The binder covers a patch of β-strands and neighboring loops on a Leviviricetes coat protein. All structures and outcomes here come from computational predictions, not from measurements.

Target sequence: MSLAASLTLKNEAASNRTFVETIVQPNGRTRLDSATSLQTPTKLVISHSTSGTGDGLVDRHLIQATRVELDSNGVPFTTIVNLTIAVPRKSTSNTTVYDLVSFIKDLIDTGGVKSADLDAILLGQS

Starting minibinder, 88 residues: SDTYSVYEPVTLTFEYDGKTYTNDMTIVLVFPAKELKDSKPPILEEDVDLDGEEFDLSLSFKDGNVIVTVRDKDGKVLATKSLKPKKN

The binder's second strand pairs with a target strand, through backbone hydrogen bonds from its Thr26 and Val28 to target Val24 and Thr22. Binder Ile27, Leu44, Leu57 and Leu59 gather around target Ile23, while binder Phe31, Ile43 and Phe61 meet Leu38 on a target loop. Each mutant is built on and compared with the reference, the best design so far.

## Mutant 1

Introduced into this binder, Ile27Val, Val28Leu and Glu35Lys are predicted to impair binding. On the pairing strand, Leu28 reaches target Glu21, but the shorter Val27 loses target Ile23. Binder loop residue 35 trades target Ser37 and Leu38 for Gln39, and binder Phe31 also leaves that leucine. These losses plausibly outweigh the gains.

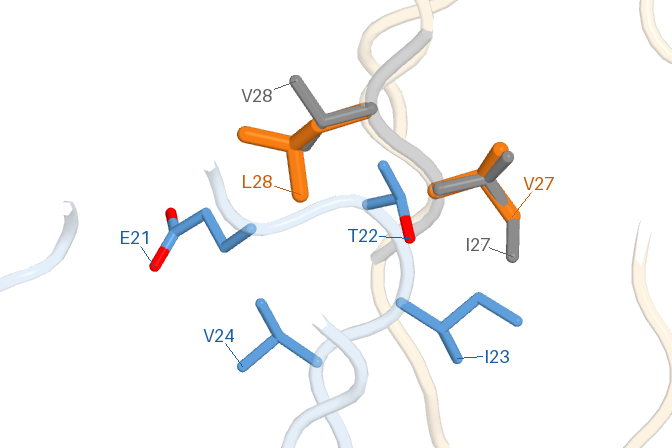
Val28Leu and Ile27Val beside target Glu21 to Val24, with old side chains gray, new ones orange and target residues blue. These views use one predicted model apiece and draw its polar contacts as dashes; the text follows the consensus of the predictions, so the two can differ.

## Mutant 2

After Glu35Phe and Leu44Lys, the modelled interface is far less stable. Glu35 had hydrogen-bonded to the backbone of target Leu38, and Leu44 had rested against target Ile23 and Lys43. Placing lysine near another lysine may be unfavorable, but the mutant cannot be positioned reliably, so its contacts are unknown.

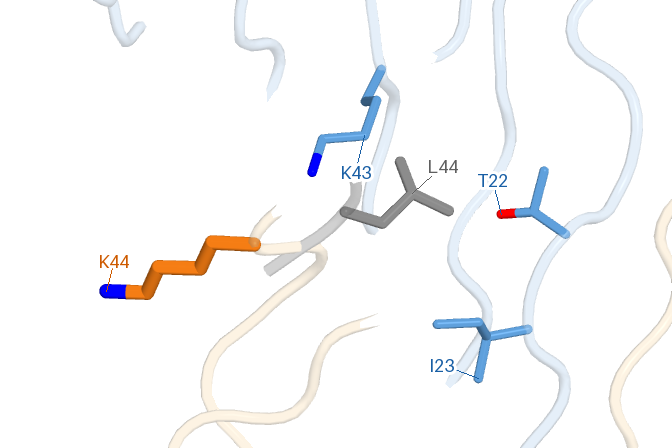
Leu44Lys with target Thr22, Ile23 and Lys43.

## Mutant 3

After Asp24Phe, Met25Leu, Phe31Trp and Ile43Val, predicted affinity is lower. Binder Phe24 and Leu25 settle against target Pro26 and Gln25, and binder Trp31 and Val43 still meet target Leu38. Binder Glu35 slips off target Ser37, but the contacts do not clearly explain the decline.

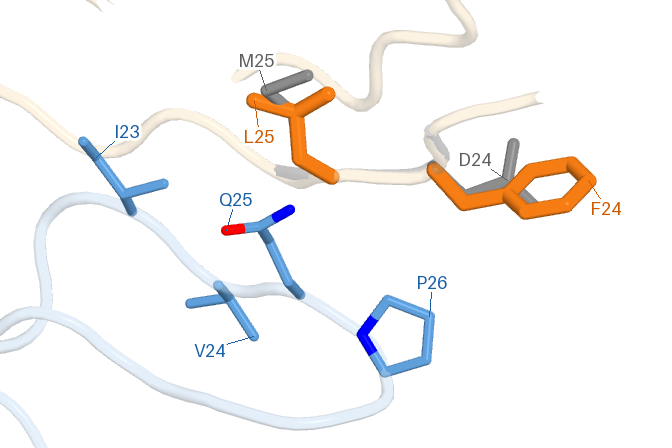
Asp24Phe and Met25Leu along target Ile23 to Pro26.

## Mutant 4

In our computational screen, Asn23Tyr, Glu35Leu, Ile43Gln and Glu46Lys are predicted to weaken binding greatly. No dependable placement emerges. The changes remove side chains that bonded to target Gln25, Leu38 and Lys43, and reversing the charge at binder position 46 could turn its salt bridge with that lysine into repulsion.

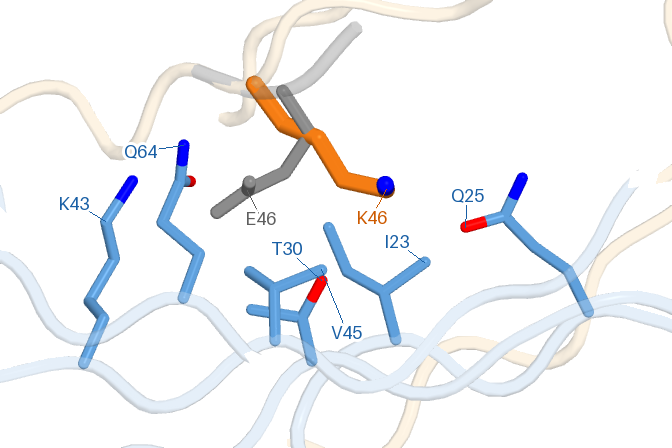
Glu46Lys among target residues including Thr30, Lys43 and Gln64.

## Mutant 5

In this model, Val28Leu and Glu46Asn appear to leave the binder better at binding. Leu28 keeps the backbone pairing with target Thr22 and extends to Glu21. On the binder's third strand, Asn46 replaces the salt bridge with hydrogen bonds to target Thr30 and Lys43, partners that suit an amide. Binder Met25 gains target Ile23, while binder Leu44 loses target Lys43. Either change could be responsible, and both enter the reference.

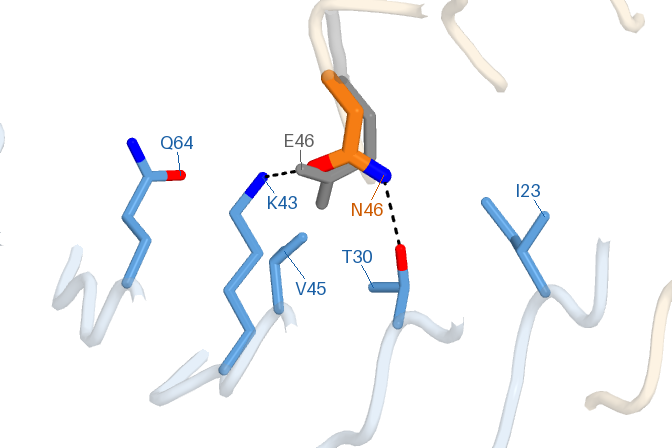
Glu46Asn with target Thr30, Lys43 and their neighbors.

## Mutant 6

When Leu28Arg and Leu44Trp are introduced into the reference, predicted binding is weakened. Arg28 adds a salt bridge to target Glu21, and residue 44 moves from target Pro41 to Ile23, Gln25 and Thr30. However, binder Asn23 and Asn46 lose their hydrogen bonds to target Gln25 and Thr30, suggesting that the bulky indole displaces useful polar contacts.

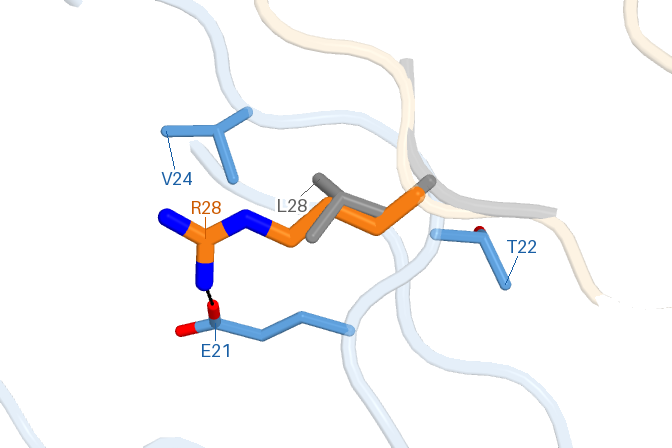
Leu28Arg opposite target Glu21, Thr22 and Val24.

## Mutant 7

Together, Asp24Met, Leu44Met, Glu45Tyr and Val48Tyr are expected to impair binding. Met44 spreads over target Thr22, Ile23, Leu32 and Lys43, and binder Tyr48 meets target Gln25. Against that, binder residue 24 withdraws from target Pro26, and binder residues 23, 45 and 46 lose hydrogen bonds to target Gln25, Lys43 and Thr30, respectively. Extra packing apparently does not compensate.

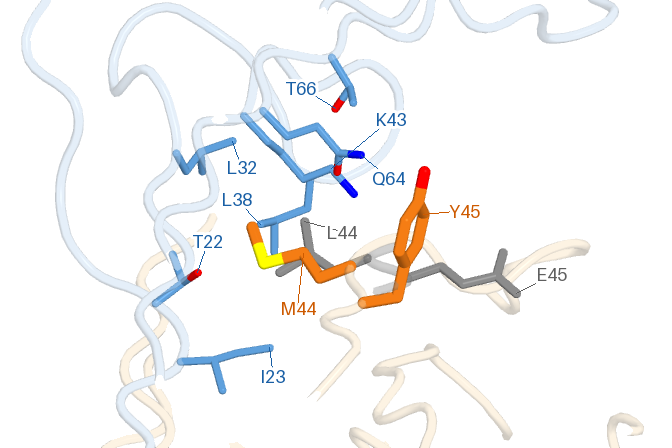
Leu44Met and Glu45Tyr near target residues including Ile23, Leu32 and Lys43.

## Mutant 8

The computed interface after Met25Leu and Leu28Thr is plausibly less stable. Leu25 retains target Ile23 and adds Gln25. Binder Thr28 preserves the backbone pairing but no longer lies against target Glu21 and Thr22, making it the likelier cause, though it is not tested alone.

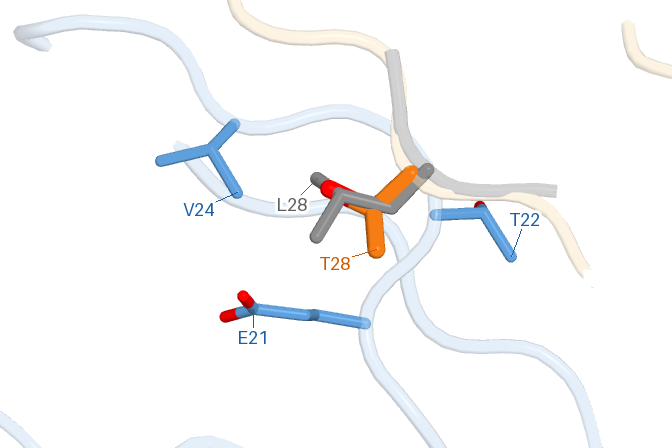
Leu28Thr beside target Glu21, Thr22 and Val24.

## Mutant 9

After Asp24Lys, Ser39Thr and Pro41Tyr, predicted affinity is higher. Lys24 only grazes target Pro26, where aspartate had rested. In the binder's loop, Thr39, like serine, has no lasting target contact, and Tyr41 keeps the contact with target Pro76. Aromatic rings often stack well on proline, but the contacts leave the gain unexplained. All three changes carry forward.

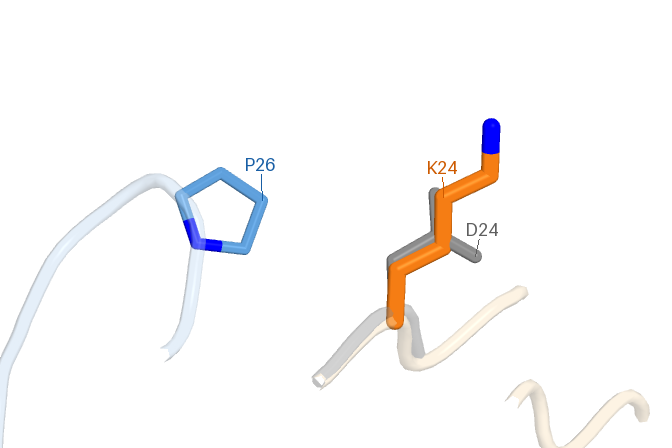
Asp24Lys next to target Pro26.

## Mutant 10

Our screen predicts that Ile43His and Phe61Ile weaken binding sharply. His43 stays on target Leu38, hydrogen-bonds to its backbone and reaches Gln39. On the binder's fourth strand, Ile61 loses the contact that phenylalanine made with target Leu38. Thinner, more polar cover around that leucine may be the cost.

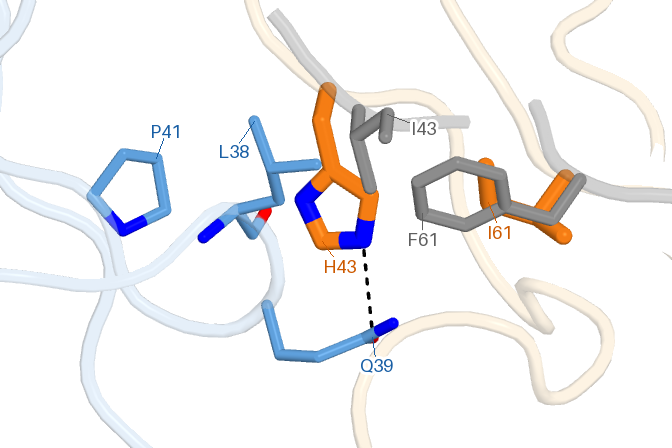
Ile43His and Phe61Ile around target Leu38, Gln39 and Pro41.

## Mutant 11

In the model, Leu29Thr, Leu44Val and Asn46Thr leave the binder much worse at binding. Thr29 pulls back from target Thr22, Val44 gives up target Leu38 and Pro41, and Thr46 loses the hydrogen bond to target Thr30. These short, β-branched replacements seem to lack the necessary reach.

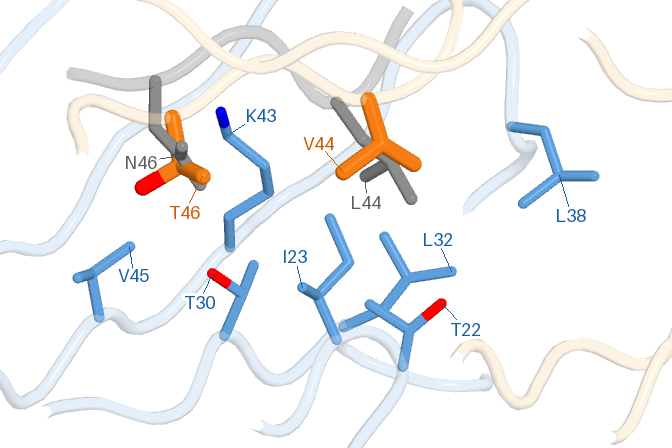
Leu44Val and Asn46Thr facing target residues including Thr30, Leu38 and Lys43.

## Mutant 12

With Phe31Leu, Glu35Ile and Ile43Gln introduced, modelled binding is greatly weakened. Leu31 only brushes target Leu38, and Ile35 cannot supply glutamate's hydrogen bond to that residue's backbone. Binder Gln43 keeps target Leu38 and bonds to the backbone of Gln39, apparently too little to offset the looser hold on this loop.

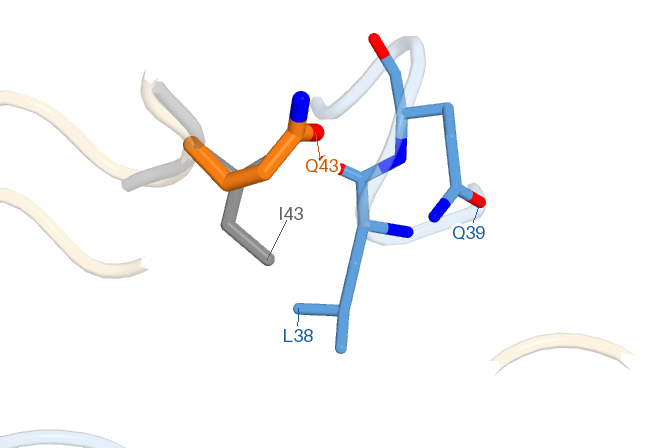
Ile43Gln beside target Leu38 and Gln39.

## Mutant 13

Introduced into this binder, Tyr7Asp, Glu54Ile, Leu57Glu and Val70Gln are predicted to improve binding. Only residue 57, on the fourth strand, steadily contacts the target, exchanging packing on target Ile23 for a hydrogen bond to Gln25, whose amide suits a carboxylate. Binder Leu59 also leaves target Ile23, and binder Asp49 loosens from target Asn27 and Ser49. The new bond may help, as may indirect effects of the other changes, on the first, fourth and fifth strands. This becomes the reference.

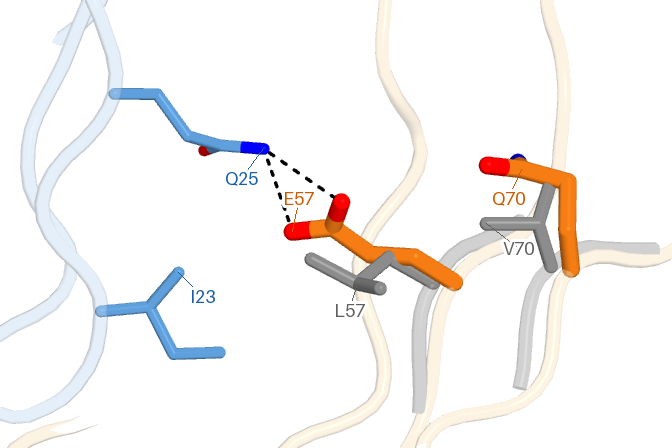
Leu57Glu and Val70Gln, with target Ile23 and Gln25.

## Mutant 14

After Asp49Glu and Glu57Ile, the modelled interface is plausibly less stable. Residue 49, on the binder's third strand, remains marginal. Ile57 loses the hydrogen bond to target Gln25, and binder Leu44 leaves target Lys43. This supports a role for binder Glu57 without isolating it.

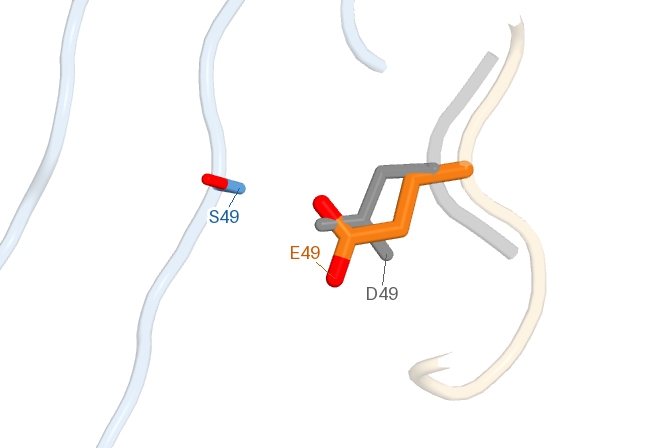
Asp49Glu near target Ser49.

## Mutant 15

After Leu28Ala, Phe31Val and Asp49Gly, computed affinity is much lower. Ala28 maintains the backbone pairing but cannot cover target Glu21 and Thr22. Binder Val31 still meets target Leu38, and binder Gly49 stays peripheral. Lost packing at position 28 echoes Leu28Thr, although glycine may also destabilize its strand.

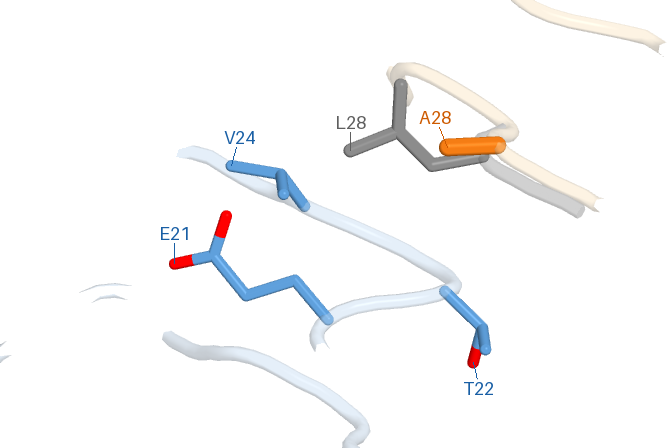
Leu28Ala opposite target Glu21, Thr22 and Val24.

## Mutant 16

In our screen, Phe31Ile and Asp49Asn are predicted to leave binding essentially unchanged. Ile31 takes over the contact with target Leu38, suggesting that a ring is not essential here, and Asn49 only skims target Ser49. Binder Leu44 loses target Thr22 and Lys43 without evident net cost. The reference stands.

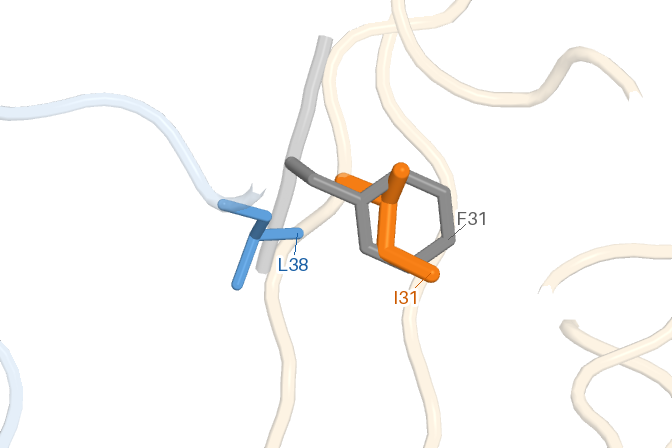
Phe31Ile against target Leu38.

## What the target wants

The best design is mutant 13, with a confidently modelled interface and far better predicted binding than the start. It carries Tyr7Asp, Asp24Lys, Val28Leu, Ser39Thr, Pro41Tyr, Glu46Asn, Glu54Ile, Leu57Glu and Val70Gln.

Final sequence: SDTYSVDEPVTLTFEYDGKTYTNKMTILLVFPAKELKDTKYPILENDVDLDGEIFDESLSFKDGNVIVTQRDKDGKVLATKSLKPKKN

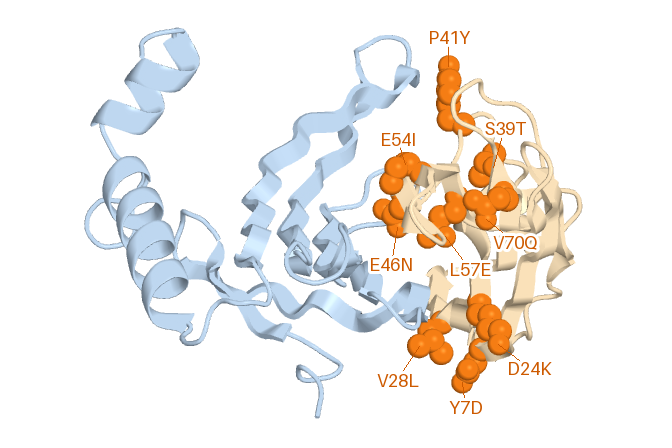
The final complex, with the target pale blue, the binder pale orange and side chains that differ from the start as orange spheres.

Because every mutant combines changes, preferences at single positions are inferences. The predictions favor a binder strand paired through positions 26 and 28 with target Val24 and Thr22. Leucine at binder position 28 covers target Glu21 and Thr22, flanked by the binder's hydrophobic Ile27 and Leu29. Around target Leu38, they favor nonpolar cover from binder Ile43, Leu44, Phe61 and phenylalanine or isoleucine at 31, with Glu35 bonding to the target loop's backbone. Binder Tyr41 rests on target Pro76.

Polar partners are favored elsewhere: binder Asn46 for target Thr30 and Lys43, and binder Asn23 and Glu57 for target Gln25. The predictions argue against shortening the binder's packing side chains at 27, 28, 29, 44 and 61, placing polar residues at 43, putting positive charge near target Lys43, or adding bulk at the expense of existing hydrogen bonds.